The starting design is a nanobody whose CDR2 lies against a helix of its target, a DUF3343 domain-containing protein from Oceanirhabdus, while CDR1 and CDR3 meet a neighboring strand.

Target: MDKIYLITFKNTHDAIKGESIANKKNVKVRVMPTPTKITKSCGISLEMNHENMLILKEEIKKEKMNINNIYLIKNGEYISSEIDNI

Starting nanobody: QVQLVESGGGLVRTGGSLRLSCAASGSDSGMATVKWYRQAPGLQREWIATIITPAYTNYASSVEGRFTGSRENEETVYLYLNNLEPEDTAVYYCEVEMFPTRETYWGQGTQVTVSS

Predicted complex (target, then binder):
Amino acid sequence: MDKIYLITFKNTHDAIKGESIANKKNVKVRVMPTPTKITKSCGISLEMNHENMLILKEEIKKEKMNINNIYLIKNGEYISSEIDNI
Amino acid sequence: QVQLVESGGGLVRTGGSLRLSCAASGSDSGMATVKWYRQAPGLQREWIATIITPAYTNYASSVEGRFTGSRENEETVYLYLNNLEPEDTAVYYCEVEMFPTRETYWGQGTQVTVSS
Repeated sequence: MDKIYLITFKNTHDAIKGESIANKKNVKVRVMPTPTKITKSCGISLEMNHENMLILKEEIKKEKMNINNIYLIKNGEYISSEIDNI
Repeated sequence: QVQLVESGGGLVRTGGSLRLSCAASGSDSGMATVKWYRQAPGLQREWIATIITPAYTNYASSVEGRFTGSRENEETVYLYLNNLEPEDTAVYYCEVEMFPTRETYWGQGTQVTVSS
């Protein structure tokens, strides 16, 4: 099974910009409500597989995408992940 | 069983307008995320819009300012196509993620043809 990641944002404008960047890079993302298990911030998140997360990792490190947190989804749980460990 | 139907396509002149519709039926839940794509002959399918809430709508730069999406209700989303150009000629598709299953579905597509 491929690893699935969730990117959260501080506000809606950042989430919209994040989706736009993913689409420009031909990265398939699911735009979804932020799970209630996660700290309440922006209500919209991006979900993607590992290959696509690696592409977006570069955009995040270049500060082209402004994110809040990254989580690995494992067995229905959200595990906080540091970008350098992805 | 969930059934998606795109409609509203047709033949229009350059500068014309159309309203596309994406409608779902056969589910006990509503549309969560609606994305619009188009595919022109000989080209790859292109993302053009994402419509979730009034506060979350997003557009490809090629259509921003001309196309506007709106959610009519939990089962229907519209895409308004304004100031159409021949380059907008394509089959338009909606992709819908349904609550609570989070399954995605595609419609059959609706043809838009823009003449000079």

All structures and effects on binding described here are computed, and none comes from an experiment. Numbering runs sequentially along each chain, without an antibody scheme.

Binder Tyr56 nestles among target Ala15, Ile16, Val31 and Ile44, and joins binder Thr50 and Asn58 in hydrogen bonding to target Glu19. Binder Thr33 and Lys35 bond to the strand's backbone, and binder Glu97 pairs with target Arg30. Each candidate mutates the working design, the best nanobody so far.

## Candidate 1

What does A55L/N58I do in CDR2?

Prediction: The pair is computed to be very unfavorable and is dropped. No reliable pose emerges. Binder Ala55 only grazes the target, but Asn58 hydrogen bonds to target Glu19, Ser20 and the Ile16 backbone. Isoleucine's side chain cannot, which may contribute.

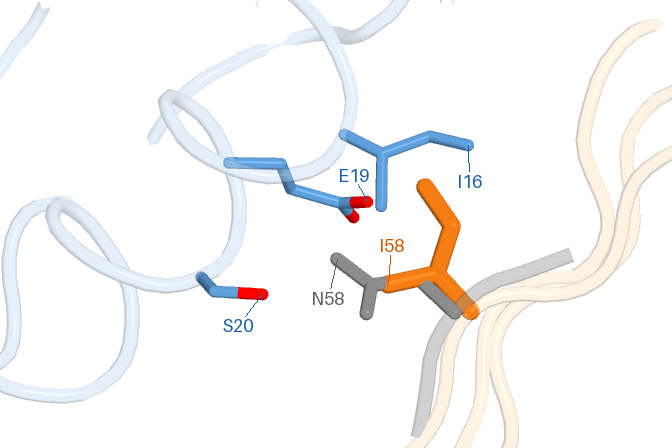
N58I is overlaid on the earlier pose, with the old side chain gray, the new one orange, and target Ile16, Glu19 and Ser20 blue. The close-ups each come from a single predicted structure, whose polar contacts are dashed; the discussion ignores those that don't recur across predictions.

## Candidate 2

How does Y56F/N58T fare in the same loop?

Prediction: It is expected to hurt badly and is discarded. The binder's placement becomes uncertain. Phenylalanine lacks tyrosine's hydroxyl and threonine is shorter than asparagine, so either could disrupt bonding to target Glu19.

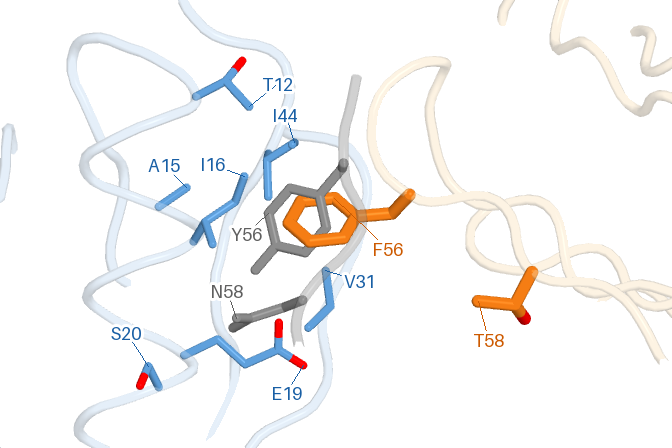
Y56F/N58T appears with target Ile16, Glu19, Ser20 and Val31.

## Candidate 3

What follows from A32S in CDR1?

Prediction: The modelled interaction is essentially unchanged, and the working design stays. Neither alanine nor serine here makes lasting contact with the target.

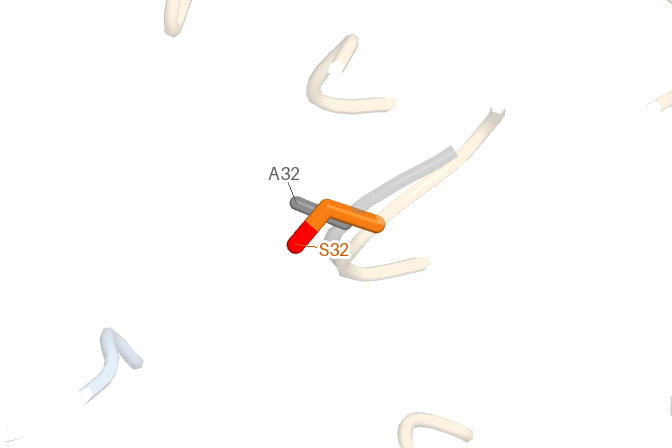
A32S is shown with no target residue close enough to draw.

## Candidate 4

Does I52L, which moves a branch in a CDR2 side chain, matter?

Prediction: It is favored by the calculation and joins the working design. Binder Ile52 rests against target Val31, whereas leucine meets target Met32. Both side chains are hydrophobic, so shape probably makes the difference.

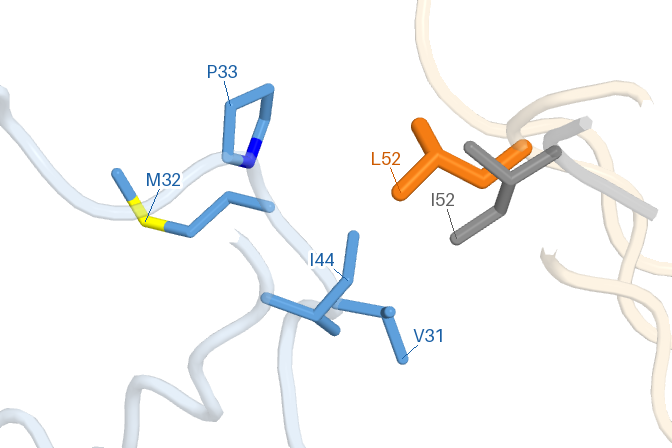
I52L is drawn with target Val31, Met32, Pro33 and Ile44.

## Candidate 5

What happens with A32S/E97N, spanning CDR1 and CDR3?

Prediction: The modelled interaction gets much stronger, and both mutations are kept. Binder Ser32 still has no lasting contact. Asn97 gives up the salt bridge to target Arg30 and only brushes it, while binder Phe99 settles against target Arg30, Met32 and Pro33. Since A32S alone was neutral earlier, E97N is the likelier cause, perhaps by permitting this packing.

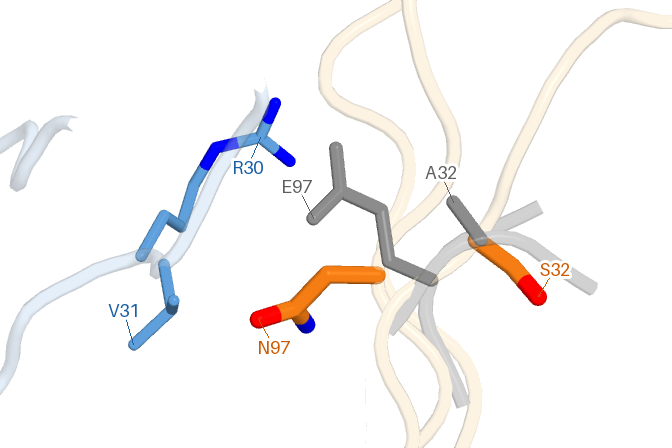
A32S/E97N is shown with target Arg30 and Val31.

## Candidate 6

How does R102Y in CDR3 compare?

Prediction: It is strongly disfavored by the calculation, so arginine stays. No dependable pose results. Although near the like-charged target Arg30, binder Arg102 lies against it and forms a salt bridge with target Glu47. Tyrosine's lack of charge plausibly explains the loss.

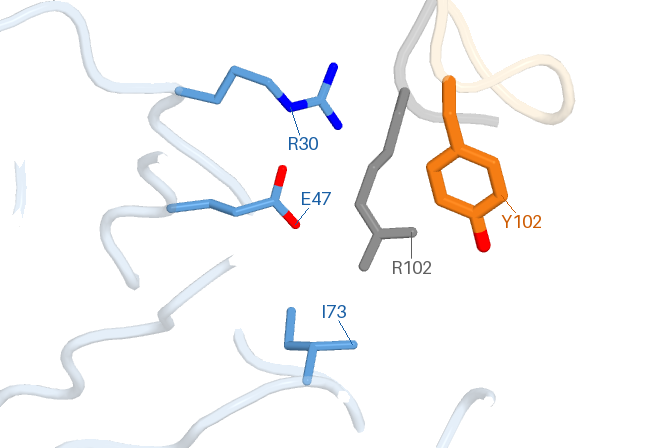
R102Y is overlaid on the earlier pose beside target Arg30, Glu47 and Ile73.

## Candidate 7

What comes of putting a charge in CDR2 with Y56R?

Prediction: The mutation is predicted to be severely damaging and is rejected. The binder cannot be placed reliably. Its Tyr56 fits among target Thr12, Ala15, Ile16, Val31 and Ile44, bonding to Glu19 and the Ala15 backbone. Arginine probably suits this largely nonpolar pocket poorly.

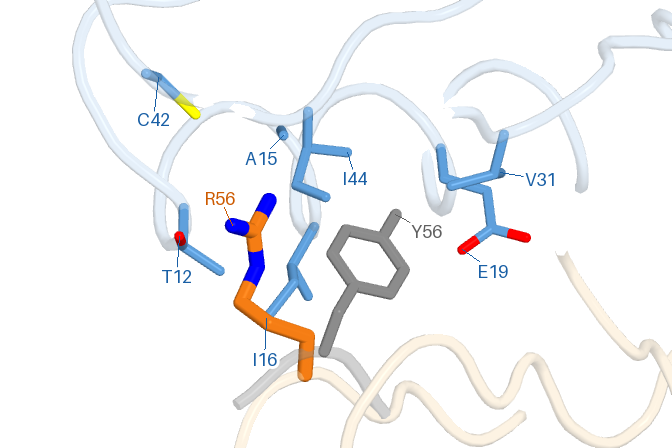
Y56R is overlaid on the earlier pose among target Ala15, Ile16, Glu19, Val31 and Ile44.

## Candidate 8

What if L52T/F99L shrinks side chains in CDR2 and CDR3?

Prediction: The modelled interaction gets much weaker, and neither is kept. Binder Phe99 spans target Arg30 through Pro33, but Leu99 reaches only Met32. Binder Thr52 trades leucine's now glancing contacts for target Val31, and binder Tyr56 loses its bond to target Ala15. Reduced coverage of the strand may be responsible.

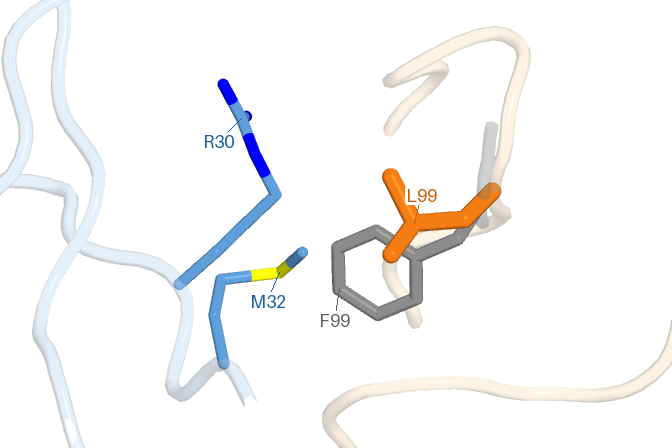
F99L appears with target Arg30 and Met32, the old binder overlaid on the new pose.

## Candidate 9

What is the effect of E95W/N97R in CDR3?

Prediction: The pair is computed to be highly unfavorable and is set aside. Its pose is unresolved. Tryptophan cannot keep binder Glu95's salt bridge to target Lys28, and arginine brings positive charge where binder Asn97 skims target Arg30. Either could be costly.

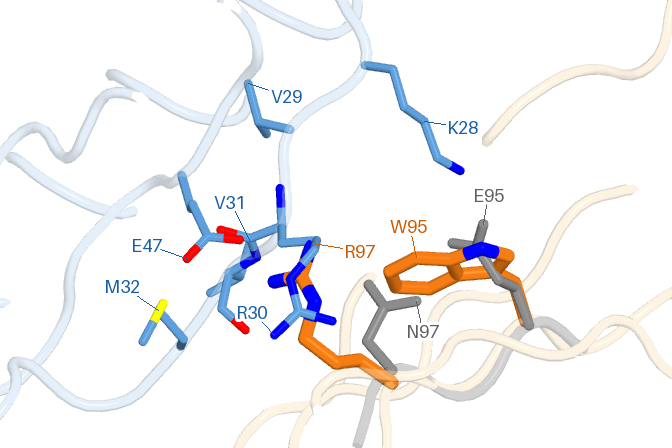
E95W/N97R is overlaid on the earlier pose near target Lys28, Arg30 and Glu47.

## Candidate 10

How does M98I/T104D fare in that loop?

Prediction: It is predicted to be advantageous, and both mutations carry forward. Binder Ile98 loses methionine's backbone hydrogen bond to target Arg30, but Asp104, replacing an unengaged threonine, forms a salt bridge with that arginine. Binder Leu52 also closes against target Met32 and Pro33. The charge pair is a plausible cause, though neither mutation is tested alone.

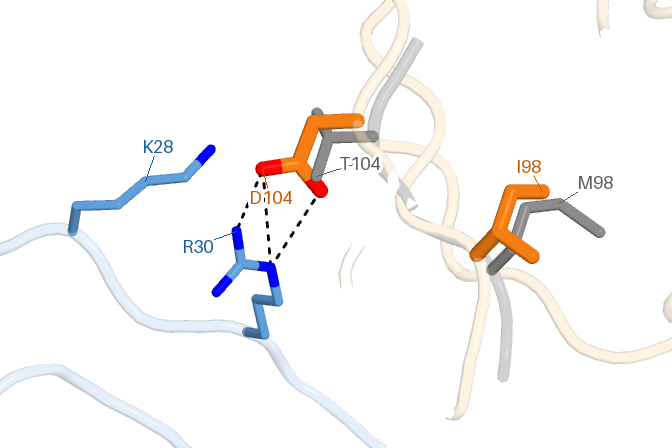
M98I/T104D is drawn with target Lys28 and Arg30.

## Candidate 11

What does Y56N do in CDR2?

Prediction: It is expected to hurt greatly, so tyrosine remains. No trustworthy pose is found. Asparagine can hydrogen bond, but is probably too small to fill the pocket between target Ile16 and Val31 while reaching Glu19.

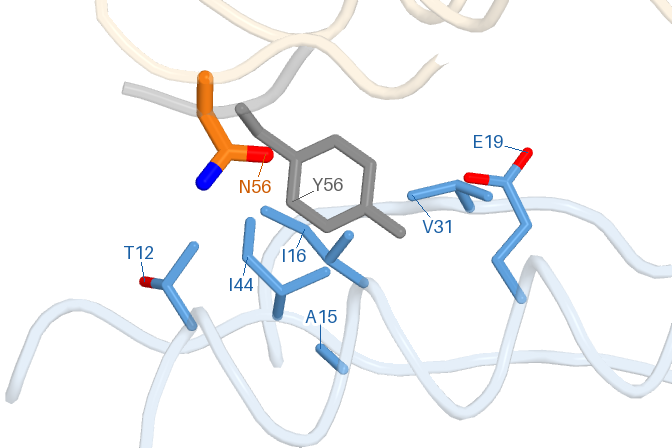
Y56N is overlaid on the earlier pose among target Ile16, Glu19, Val31 and Ile44.

## Candidate 12

What results from T33F/Y56F in CDR1 and CDR2?

Prediction: The pair is heavily disfavored by the calculation and is dropped. Binder Phe56 still occupies the pocket but loses the bonds to target Glu19 and Ala15. Binder Phe33 exchanges a backbone bond to target Val31 for packing against Arg30 and Val31, while binder Leu52 leaves target Met32 and Pro33. Nonpolar contact apparently cannot replace what is lost.

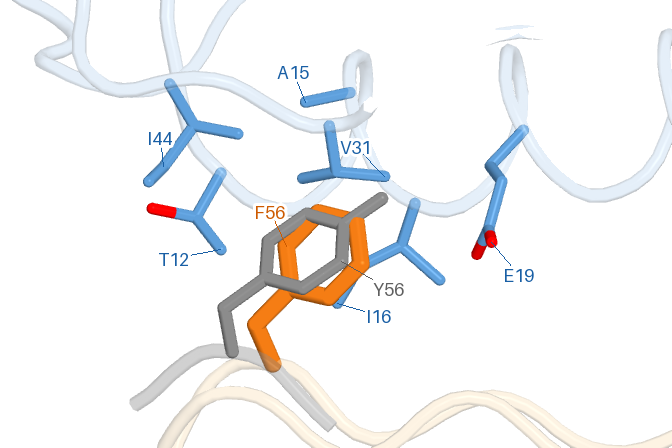
Y56F is shown with target Ala15, Ile16, Glu19 and Val31.

## Candidate 13

Where does T50M/E95Y, in CDR2 and CDR3, lead?

Prediction: It is predicted to be very damaging and is not adopted. The docking becomes uncertain. The mutations remove binder Thr50's hydroxyl, which bonds to target Glu19, and binder Glu95's charge, which pairs with target Lys28. Their effects cannot be separated.

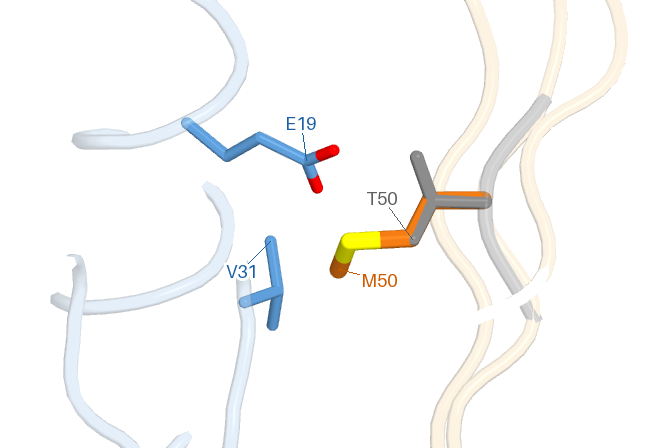
T50M is overlaid on the earlier pose beside target Glu19 and Val31.

## Candidate 14

What if L52W enlarges a CDR2 side chain?

Prediction: The modelled interaction gets far weaker, so leucine stays. Tryptophan touches target Pro33 and Ile44 instead of Met32 and Pro33, and binder Tyr56 loses its bond to target Ala15. The bulky ring may disturb the adjacent pocket.

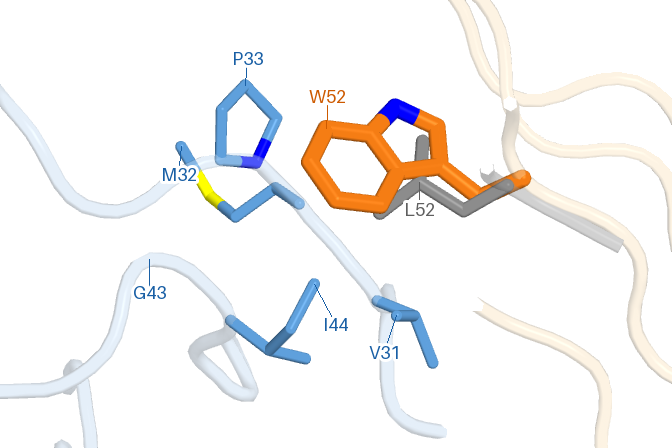
L52W appears with target Met32, Pro33 and Ile44.

## Candidate 15

How does N97E/P100G in CDR3 compare?

Prediction: It is predicted to be tolerated without gain, and the working design stands. Binder Glu97 pairs with target Lys28, whereas Asn97 leans on target Arg30, possibly an even trade. Binder position 100 stays unengaged. Glutamate at 97 thus seems acceptable in some settings.

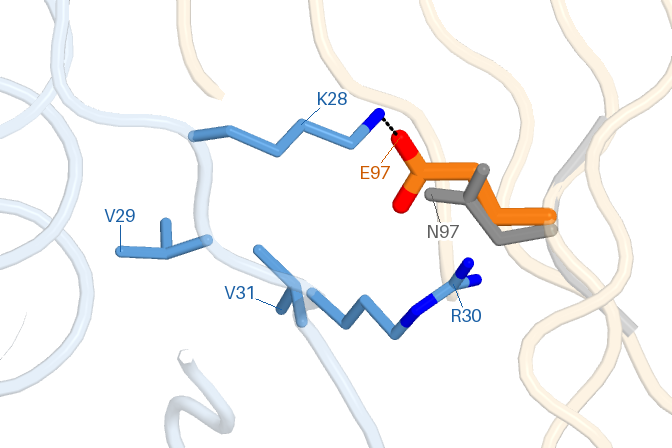
N97E is drawn with target Lys28, Val29, Arg30 and Val31.

## Candidate 16

What follows from T57I/R102M in CDR2 and CDR3?

Prediction: The pair is computed to be strongly unfavorable and is discarded. Binder Ile57 loses threonine's faint touch on target Ile16. Binder Met102 still meets target Glu47, but without arginine's salt bridge or its packing against target Ile4 and Arg30. Binder Asp104 also loses its bridge to Arg30, suggesting that these charges work as a network.

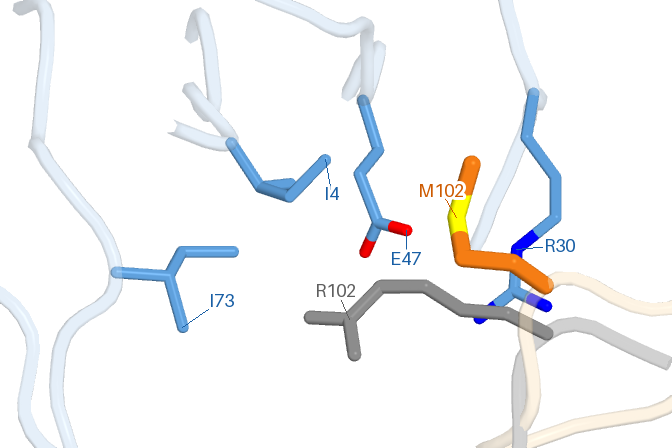
R102M is shown with target Ile4, Arg30, Glu47 and Ile73.

## Candidate 17

What does L52N bring to CDR2?

Prediction: It is expected to hurt substantially and is rejected. No convincing pose remains. A polar amide is probably a poor substitute for leucine against nonpolar target Met32 and Pro33.

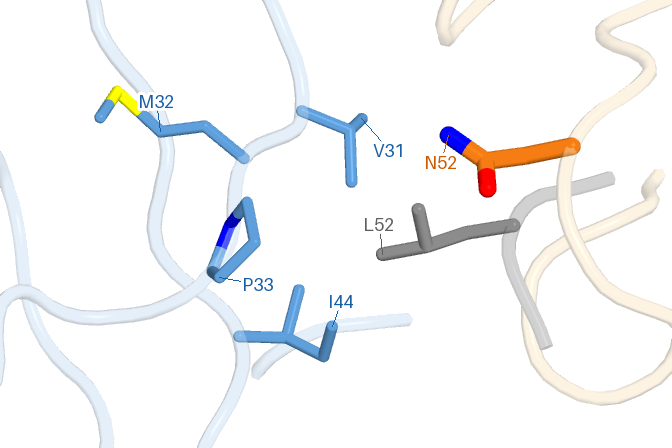
L52N appears with target Val31, Met32, Pro33 and Ile44.

## Candidate 18

What happens when K35S/N97G trims side chains in CDR1 and CDR3?

Prediction: The modelled interaction gets weaker, and neither is kept. Binder Ser35 loses lysine's bond to the target Val29 backbone, and Gly97 retains little of asparagine's contact with target Arg30. New packing between binder Thr33 and target Val31 apparently does not compensate.

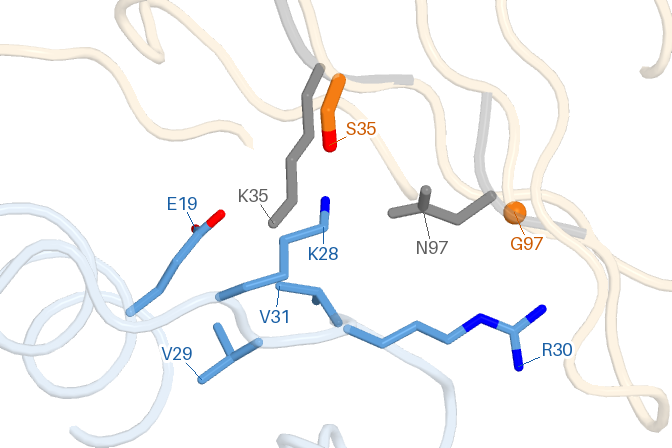
K35S/N97G is drawn with target Lys28, Val29, Arg30 and Val31.

## The resulting design

The best design, from candidate 10, carries A32S/I52L/E97N/M98I/T104D. Its modelled interaction is much stronger than the starting design's, and its interface is confidently predicted.

Final nanobody: QVQLVESGGGLVRTGGSLRLSCAASGSDSGMSTVKWYRQAPGLQREWIATILTPAYTNYASSVEGRFTGSRENEETVYLYLNNLEPEDTAVYYCEVNIFPTREDYWGQGTQVTVSS

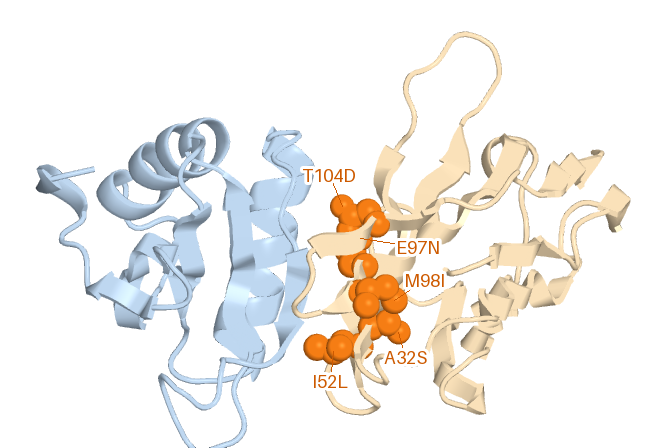
The whole final complex shows the target pale blue, the binder pale orange, and side chains that differ from the start as orange spheres.

At the target helix, the predictions favor tyrosine at binder position 56, with a ring for the pocket and a hydroxyl for hydrogen bonding, supported by polar Thr50 and Asn58 around target Glu19. Along the strand, they favor a medium hydrophobic side chain at binder 52 and probably an aromatic one at 99, covering target Met32 and Pro33, while binder Thr33 and Lys35 bond to the backbone. Binder Glu95, Asp104 and Arg102 supply opposite charges for target Lys28, Arg30 and Glu47, respectively.

The clearest things to avoid, based on single mutations, are arginine or asparagine at binder 56, bulky or polar residues at 52, and loss of Arg102. Paired mutations also suggest that the predictions disfavor trading the interface's hydrogen bonds and salt bridges for hydrophobic bulk.